Mutating a nanobody against a Bosea DUF6894 protein

The target, a DUF6894 domain-containing protein from Bosea: MPRFFITSDDGNGAVSHDGPVEFPDRNTATRDAQSSLADVAREKLPGVRRFKSSVKVDDEAGDEVYRASLEFKGQTGAEIRMAADESSDEADRAADDVAASLRSKPS

The starting nanobody (VHH): QVQLQESGGGLVQPGGSLRLSCAASGSVFGIHYMGWYRQAPGKQRELVAAITRLGPASYADSVKGRFTISRDNAKNTVYLQMNSLKPEDTAVYYCTARPLFSSSDYWGQGTQVTVSS

In silico complex, binder last:
């Protein structure tokens, strides 16, 4: 069976093993990497507000055959309201800047 | 960290069968590779069988057709069905697991299999 190398990264740097893993084909290696990454996310997500993880699969020739990443960003209601207030303030500043610009233009 | 616990070893006559189990516990997320190694007295440890998360398996030539590896991902457990056992299969059998984000494999304590008349 063809051999593949799996490299993974949870935000603390890429980690790989020296030894390959045998799969019957590239599609099987790809699906296995996807399943493993999803399993990590399933177990991590109840305890985190942000999560980013990735996996990369290479063949024995060194060619990259697959990569995937998962990113989760959760917000509390307070965070959502704070972001909305900041966006409104930015819009107000932008409107004030335009108004000021129009008043100062000869026309 | 991952802890591995093997079970199912024992004494069996030639031609008999045994089923080994290995349950993983602890931080058992994203285990993409599980396997069995064995070590006979005075010999180096050798791969017996390995299985990926979605089920493709590989076997040492000496056990092909006699041993079957399988895996239950929901339980993080790997099994080794050993049929048509021979005296040369006598060894300590070790379970191993390879999770994502780890550069090292995890190992069990081993379970003894003895095939003798």
């Amino acid at each position: 069976m063809p051999r593949f190398f799996i490299t993974s990264d949870d935000g603390n740097g890429a980690v790989s093993h020296d030894g390959p893993v045998e799969f019957p084909d590239r599609n099987t290696a790809t699906r296995d990497a996807q399943s493993s990454l999803a399993d990590v996310a399933r177990e991590k997500l109840p305890g985190v507000r942000r999560f980013k993880s990735s996996v990369k699969v290479d063949d024995e020739a060194g060619d990259e055959v697959y990569r995937a990443s998962l990113e989760f960003k959760g917000q509390t209601g307070a965070e959502i309201r704070m972001a909305a207030d900041e966006s409104s303030d930015e819009a107000d500043r932008a409107a004030d800047d335009v108004a000021a610009s129009l008043r100062s233009k000869p026309s | 960290q991952v802890q591995l616990q093997e079970s199912g070893g024992g004494l069996v006559q030639p031609g008999g069968s045994l089923r080994l189990s290995c349950a993983a516990s602890g931080s058992v997320f994203g285990i993409h590779y599980m396997g069995w190694y064995r070590q006979a007295p005075g010999k180096q440890r050798e791969l017996v069988a390995a299985i990926t998360r979605l089920g493709p398996a590989s076997y040492a030539d000496s056990v092909k057709g006699r041993f079957t590896i399988s895996r239950d991902n929901a339980k993080n457990t790997v099994y080794l069905q050993m049929n048509s056992l021979k005296p040369e299969d006598t060894a300590v059998y070790y379970c191993t697991a390879r999770p994502l984000f780890s550069s090292s494999d995890y190992w069990g304590q081993g379970t003894q299999v003895t095939v003798s008349s």

The site combined a helical face of the target, from Thr28 to Lys44, with the strand carrying Ile6 and Ser8 and a loop bearing His17, Val21 and Phe23. The helix was rich in acids, including Asp32, Asp39 and Glu43. The binder's CDR2 lay along it, CDR3 reached the strand and loop, and CDR1 touched all three elements. Numbering is sequential along each chain rather than by an antibody scheme.

All structures and outcomes here were computed, so each verdict rests on a predicted interface and none on an assay. Each variant was made from the incumbent, the best design up to that point, and compared with it.

The first variant, S58Q with D105I, was predicted to bind much more weakly than the starting design. Binder Ser58 had only grazed target Met1 and Glu22, and binder Asp105 had just reached target His17. The variant could not be placed reliably on the target, and such marginal contacts did not explain so large a loss.

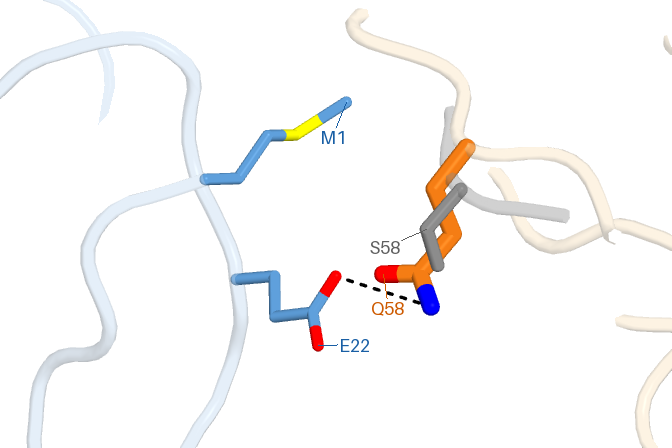
S58Q beside target Met1 and Glu22, with the old side chain in gray, the new one in orange and target residues in blue. Only one of the repeated predictions is pictured each time, with dashes for its possible hydrogen bonds; some don't hold up in repeat predictions, and the text doesn't count them.

T52Y with P99Y was predicted to diminish binding sharply. Binder Thr52 had rested against target Phe23, while Pro99 in CDR3 had no steady partner. No convincing complex emerged. A tyrosine may have crowded the threonine's space, or replacing the proline may have altered the loop.

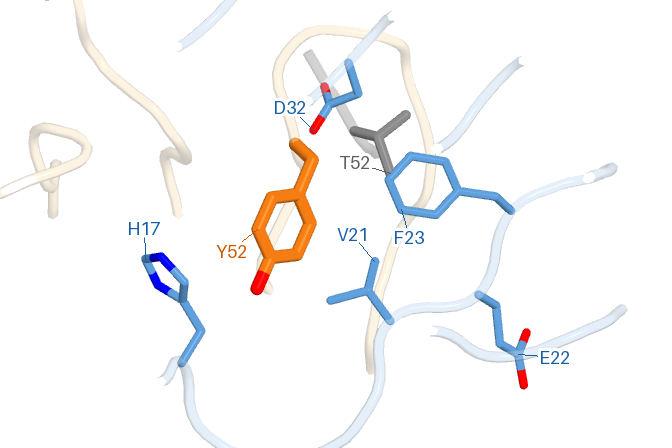
T52Y among target His17, Val21, Phe23 and Asp32.

Pairing R98E with L100I gave far worse predicted binding. Binder Arg98 had lain against target His17 and hydrogen-bonded to the Gly19 backbone, and binder Leu100 had fitted against target Ser8 and Ser36. The new contacts were uncertain, but charge reversal plausibly suited this acidic target poorly, and isoleucine branches closer to the backbone than leucine does.

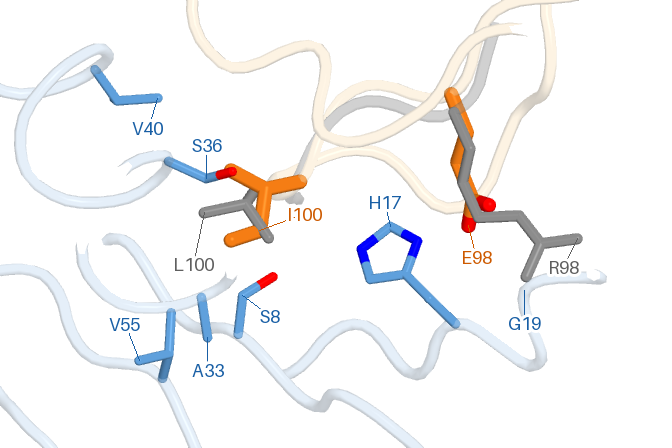
L100I and R98E with target Ser8, His17, Gly19 and Ser36.

The variant carrying Y33D and F101Q was predicted to bind much worse. Binder Tyr33 had covered target Val21, and binder Phe101 had spread across target Ser8, Asp9, Asp10 and Val40. Trading both rings for polar groups probably removed useful nonpolar surface, although there was no dependable pose to confirm it.

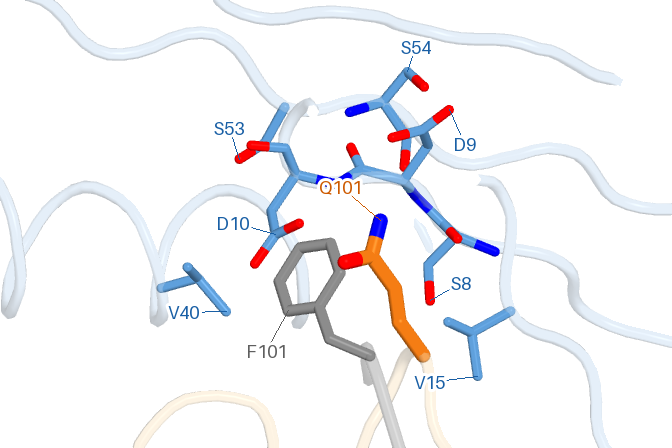
F101Q, laid onto the earlier design's pose, near target Ser8, Asp9, Asp10 and Val40.

With T52I and R98Q, predicted binding was much weaker, and the binder's position was unresolved. Isoleucine removed the binder's hydroxyl next to target Phe23. Glutamine, shorter than arginine and uncharged, may have failed to reproduce the contacts with target His17 and Gly19.

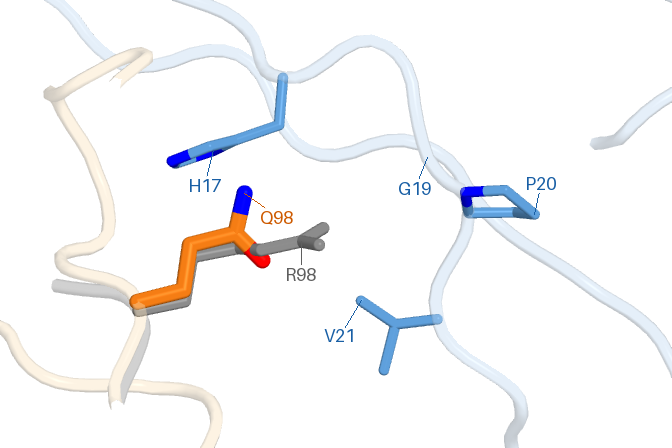
R98Q, superposed on the earlier design's pose, with target His17, Gly19, Pro20 and Val21.

S58T, R98K, P99F and F101Y together were predicted to diminish binding greatly. Lysine kept the charge of binder Arg98 but lacked its flat guanidinium group, which can suit a ring like target His17. Tyrosine added a hydroxyl to the binder ring that had met target Val40. With four mutations and no trustworthy geometry, none could be singled out.

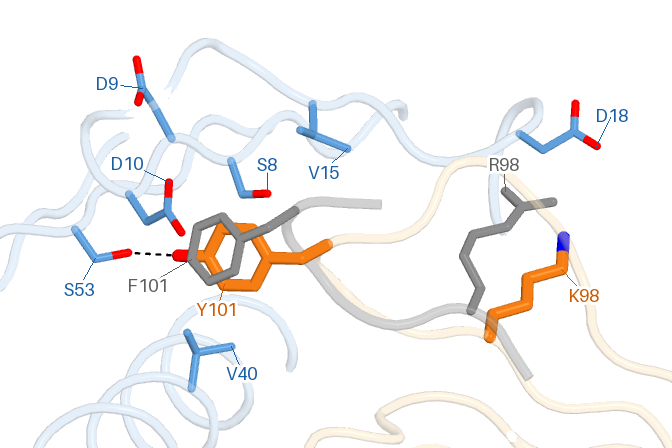
F101Y and R98K with target Ser8, Asp10, Asp18 and Val40.

L100Y with S103A was predicted to bind more weakly. Binder Ser103 had only brushed target Val15, Ser16 and His17, whereas Leu100 had sat between the target's strand and helix. A poor fit for the larger tyrosine seemed the likelier cause, but the variant's placement was uncertain.

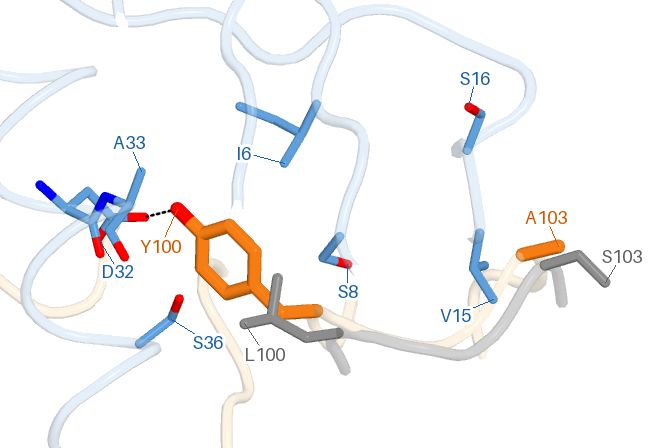
L100Y and S103A near target Ser8, Val15, Ser16 and Ser36.

For S58N with R98T, the prediction was worse binding, again without a settled pose. Threonine was probably too short to span target His17 and Gly19 as binder Arg98 had. Glutamate, glutamine, lysine and threonine had now all replaced that arginine in losing variants, which suggested that it mattered, though it never changed alone.

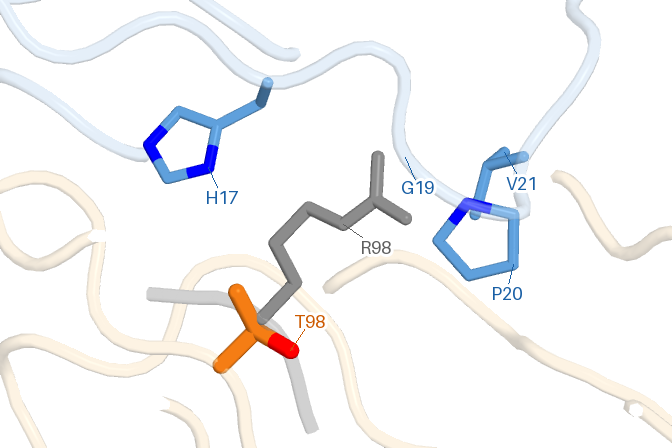
R98T beside target His17, Gly19, Pro20 and Val21.

Combining L54T and L100K was predicted to diminish binding severely. Binder Leu54 had leaned on target Arg31, Asp32 and Ser35, and binder Leu100 on the neighbouring target Ser36. No reliable arrangement was found. Threonine presumably covered less of the helix, and lysine may have put a charge where it was costly to bury.

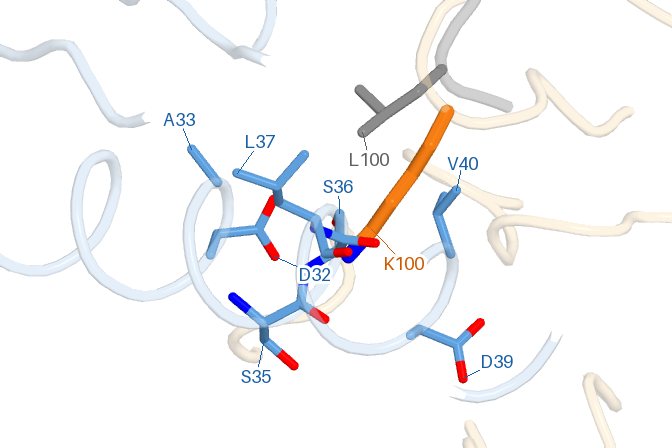
L100K, laid onto the earlier design's pose, against target Ser36, Leu37, Asp39 and Val40.

A variant with T52G, S58D, L100F and S102I was predicted to bind far more weakly. Glycine removed the binder side chain that had met target Phe23, aspartate introduced an acid where serine had been near target Glu22, and phenylalanine enlarged binder position 100. Any of these could have hurt, and the complex was too uncertain to distinguish them.

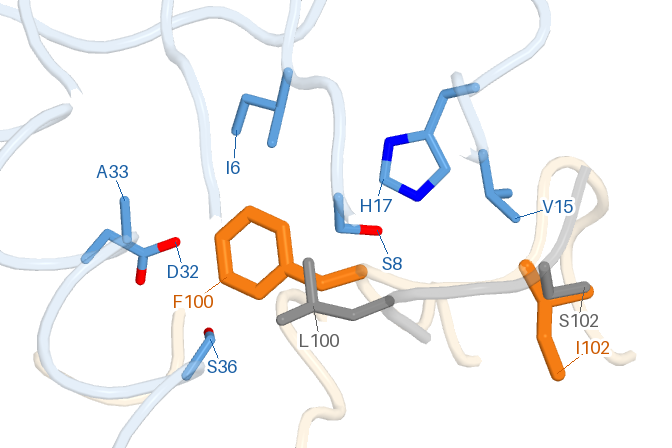
L100F and S102I with target Ser8, Val15, His17 and Ser36.

P56T with S102V was predicted to bind much more tightly, and it became the incumbent. Binder Pro56 had contacted target Pro24 and Thr28, whereas threonine settled against Met1 and Phe23. Nearby, binder Thr52 gained a hydrogen bond to target Asp32. Binder Val102 only skimmed target Val15 and His17, as serine had. The visible changes were therefore in CDR2, where losing the rigid proline may have let the loop seat better, although valine could also have helped by favoring an extended CDR3 backbone.

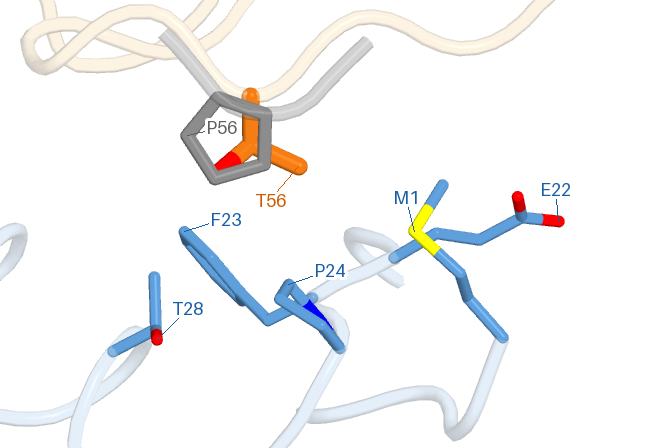
P56T among target Met1, Phe23, Pro24 and Thr28.

On that background, R53M with F101L gave much worse predicted binding. Binder Met53 stayed on the helix but lost arginine's salt bridge to target Asp39 and its hydrogen bond to Ser35. Binder Leu101 kept the backbone hydrogen bond to target Ser8 but fell short of target Val40 and Ser53. A hydrogen bond from binder Arg98 to target His17 also disappeared. Either the lost polar bonds or the smaller footprint could have been responsible.

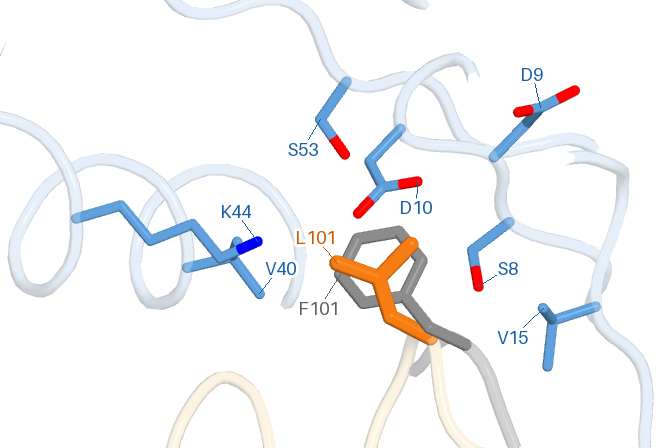
F101L with target Ser8, Asp9, Asp10, Val40 and Ser53.

G30L and R53Y were predicted to boost binding, and both passed into the new incumbent. Binder Tyr53 lay along target Ser35, Ser36 and Asp39 and replaced the salt bridge with a hydrogen bond to Asp39. It thus kept a polar link while removing a positive charge near target Arg42, which may have relieved repulsion. Binder Leu30 exchanged glycine's backbone hydrogen bond to target Asp39 for contact with Ser36, Asp39 and Val40, while binder Phe29 lost touch with target Val40 and Glu43. The two mutations' contributions could not be separated.

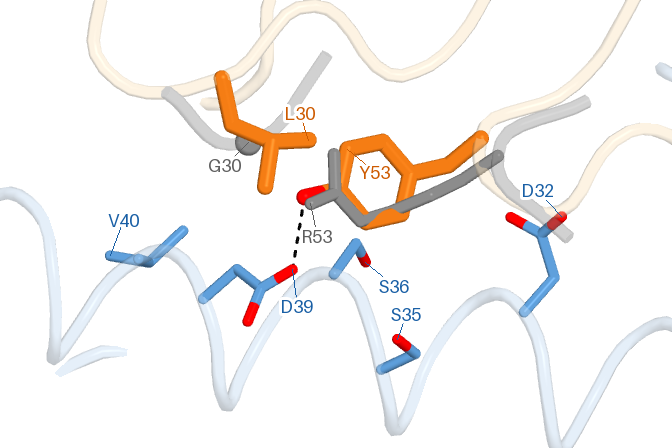
R53Y and G30L along target Asp32, Ser35, Ser36, Asp39 and Val40.

F29Y with D105N was predicted to bind much more weakly. Binder Tyr29 met target Lys44 as phenylalanine had, and binder position 105 merely shifted its faint contact from target His17 to Asp18. Elsewhere, binder His32 left target Ile6 and binder Tyr53 left target Ser35. The mutated residues' own contacts explained little, so the effect may have run through loop conformation.

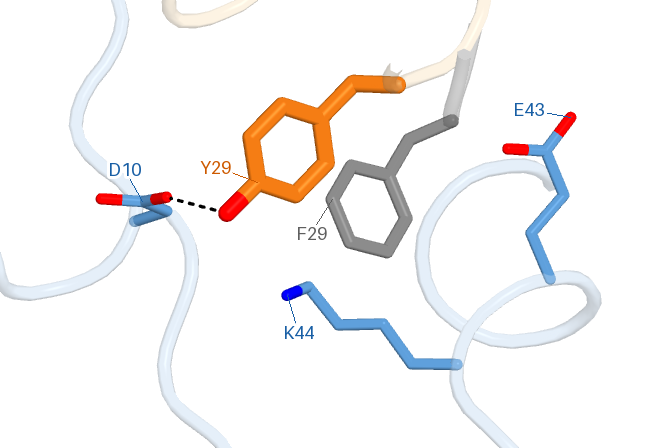
F29Y near target Asp10, Glu43 and Lys44.

The combination of L30G, H32F, P99A and F101L was predicted to bind better and took over as incumbent. Restoring binder Gly30 recovered the backbone hydrogen bond to target Asp39, and binder Phe29 returned to target Val40 and Glu43. Binder Phe32 gave up histidine's hydrogen bond to target Asp32 but extended from Ile6 to His17 and Val21, a patch well suited to a nonpolar ring. Binder Ala99 formed a backbone hydrogen bond to target His17, and binder Arg98 gained one to the backbone of target Pro20. Binder Leu101 again covered less than phenylalanine, so it may simply have been tolerated. Its presence here cast more suspicion on R53M for the earlier loss.

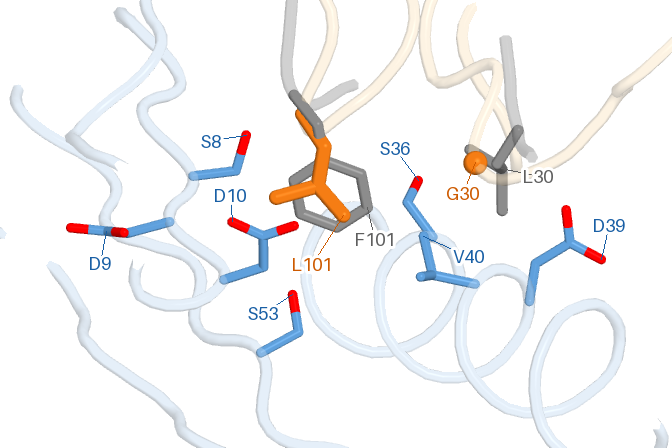
F101L and L30G with target Ser8, Asp9, Asp10, Asp39 and Val40.

Introducing F32M, Y33F, Y53L and L54V was predicted to diminish binding steeply, and it left no credible pose. The binder lost the ring that had covered target Ile6, His17 and Val21, along with the tyrosine that had bonded to target Asp39. All four replacements were hydrophobic, which suggested that nonpolar character alone could not substitute for shape and hydrogen bonding.

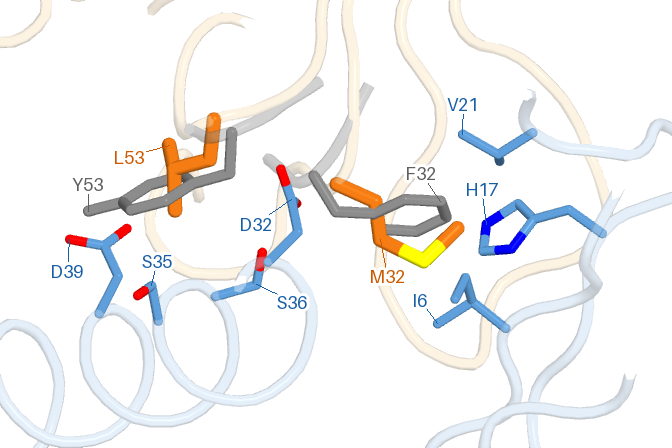
Y53L and F32M, overlaid on the earlier design's pose, with target Ile6, His17, Val21 and Asp39.

F29S with Y53M was predicted to bind worse. Binder Ser29 made hydrogen bonds to target Glu43 but lacked the ring's contacts with Val40 and Lys44. Binder Met53 again lay on the helix without bonding to target Asp39, and binder Phe32 slipped off target Val21. The new polar contacts apparently did not repay these losses.

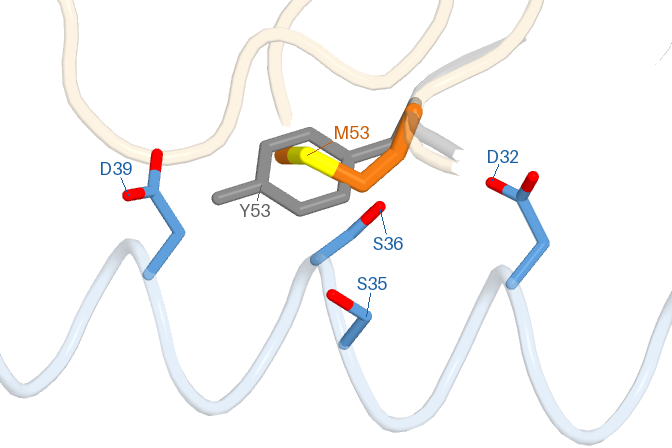
Y53M against target Asp32, Ser35, Ser36 and Asp39.

For L54D with S103N, predicted binding was far weaker. Binder Asp54 formed a salt bridge with target Arg31, but it gave up leucine's snug fit on the helix and sat close to the like charge of target Asp32. Binder Asn103 remained as peripheral as serine had been. The aspartate was thus the likelier cause, with repulsion and lost packing seemingly outweighing the salt bridge.

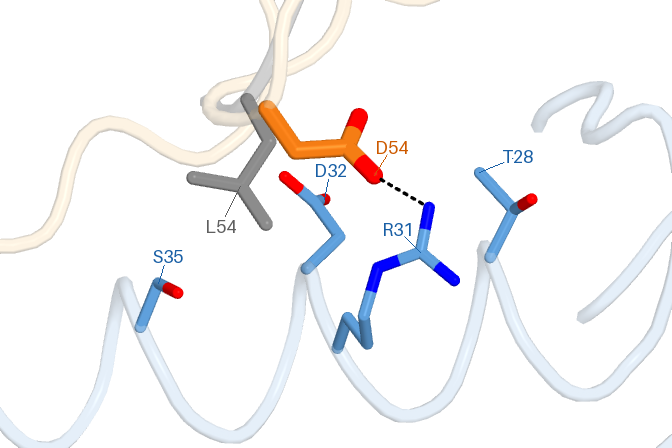
L54D among target Thr28, Arg31, Asp32 and Ser35.

G30L with F32M was predicted to bind much worse, and the variant could not be positioned with confidence. Leucine had previously cost binder position 30 its hydrogen bond to target Asp39, yet it had appeared in an improved design. Losing the binder's Phe32 ring from target Ile6, His17 and Val21 may therefore have mattered more, or leucine may have fitted this background less well.

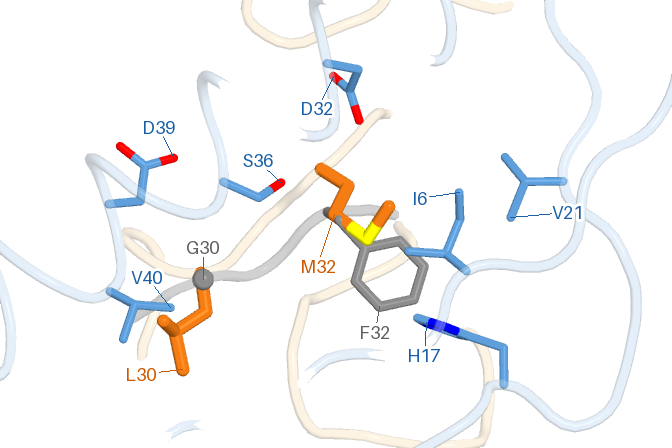
F32M and G30L with target Ile6, His17, Val21, Asp39 and Val40.

The best design overall carried H32F, R53Y, P56T, P99A, F101L and S102V. It was predicted to bind much more tightly than the starting nanobody, with a confidently modelled interface.

Its sequence: QVQLQESGGGLVQPGGSLRLSCAASGSVFGIFYMGWYRQAPGKQRELVAAITYLGTASYADSVKGRFTISRDNAKNTVYLQMNSLKPEDTAVYYCTARALLVSSDYWGQGTQVTVSS

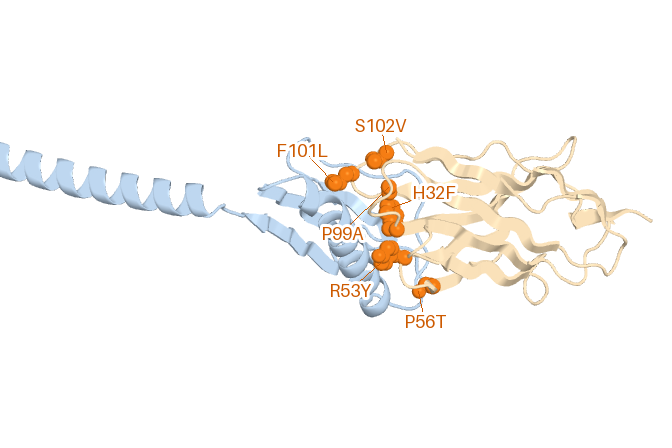
The whole final complex, with the target in pale blue, the binder in pale orange and the side chains that differ from the start as orange spheres.

Since mutations always came in groups, the preferences at single positions remain inferences. Along the target's helix, the predictions favored broad side chains supported by well-placed hydrogen bonds. Binder Phe29 covered target Val40, Glu43 and Lys44, while binder Gly30 offered its backbone to target Asp39. Binder position 53 did best with tyrosine, which could both lie on the helix and bond to that same aspartate, and position 54 with nonpolar leucine. Small threonines at binder positions 52 and 56 met target Phe23, with the first also bonding to target Asp32.

Over the target's strand and loop, the predictions favored aromatic rings at binder positions 32 and 33, arginine at 98 and leucine at 100, with leucine or phenylalanine at 101. CDR3 also held on through its backbone, with binder Ala99 and Val102 bonding to target His17 and binder Leu101 to target Ser8. The predictions went against variants that replaced binder Arg98 or Leu100, put methionine at 32 or 53, or brought a new acid close to the target's own. Even the lightly engaged binder Ser58 and Asp105 changed only in losing variants, so a faint contact should not be taken to mean that a position is free to vary.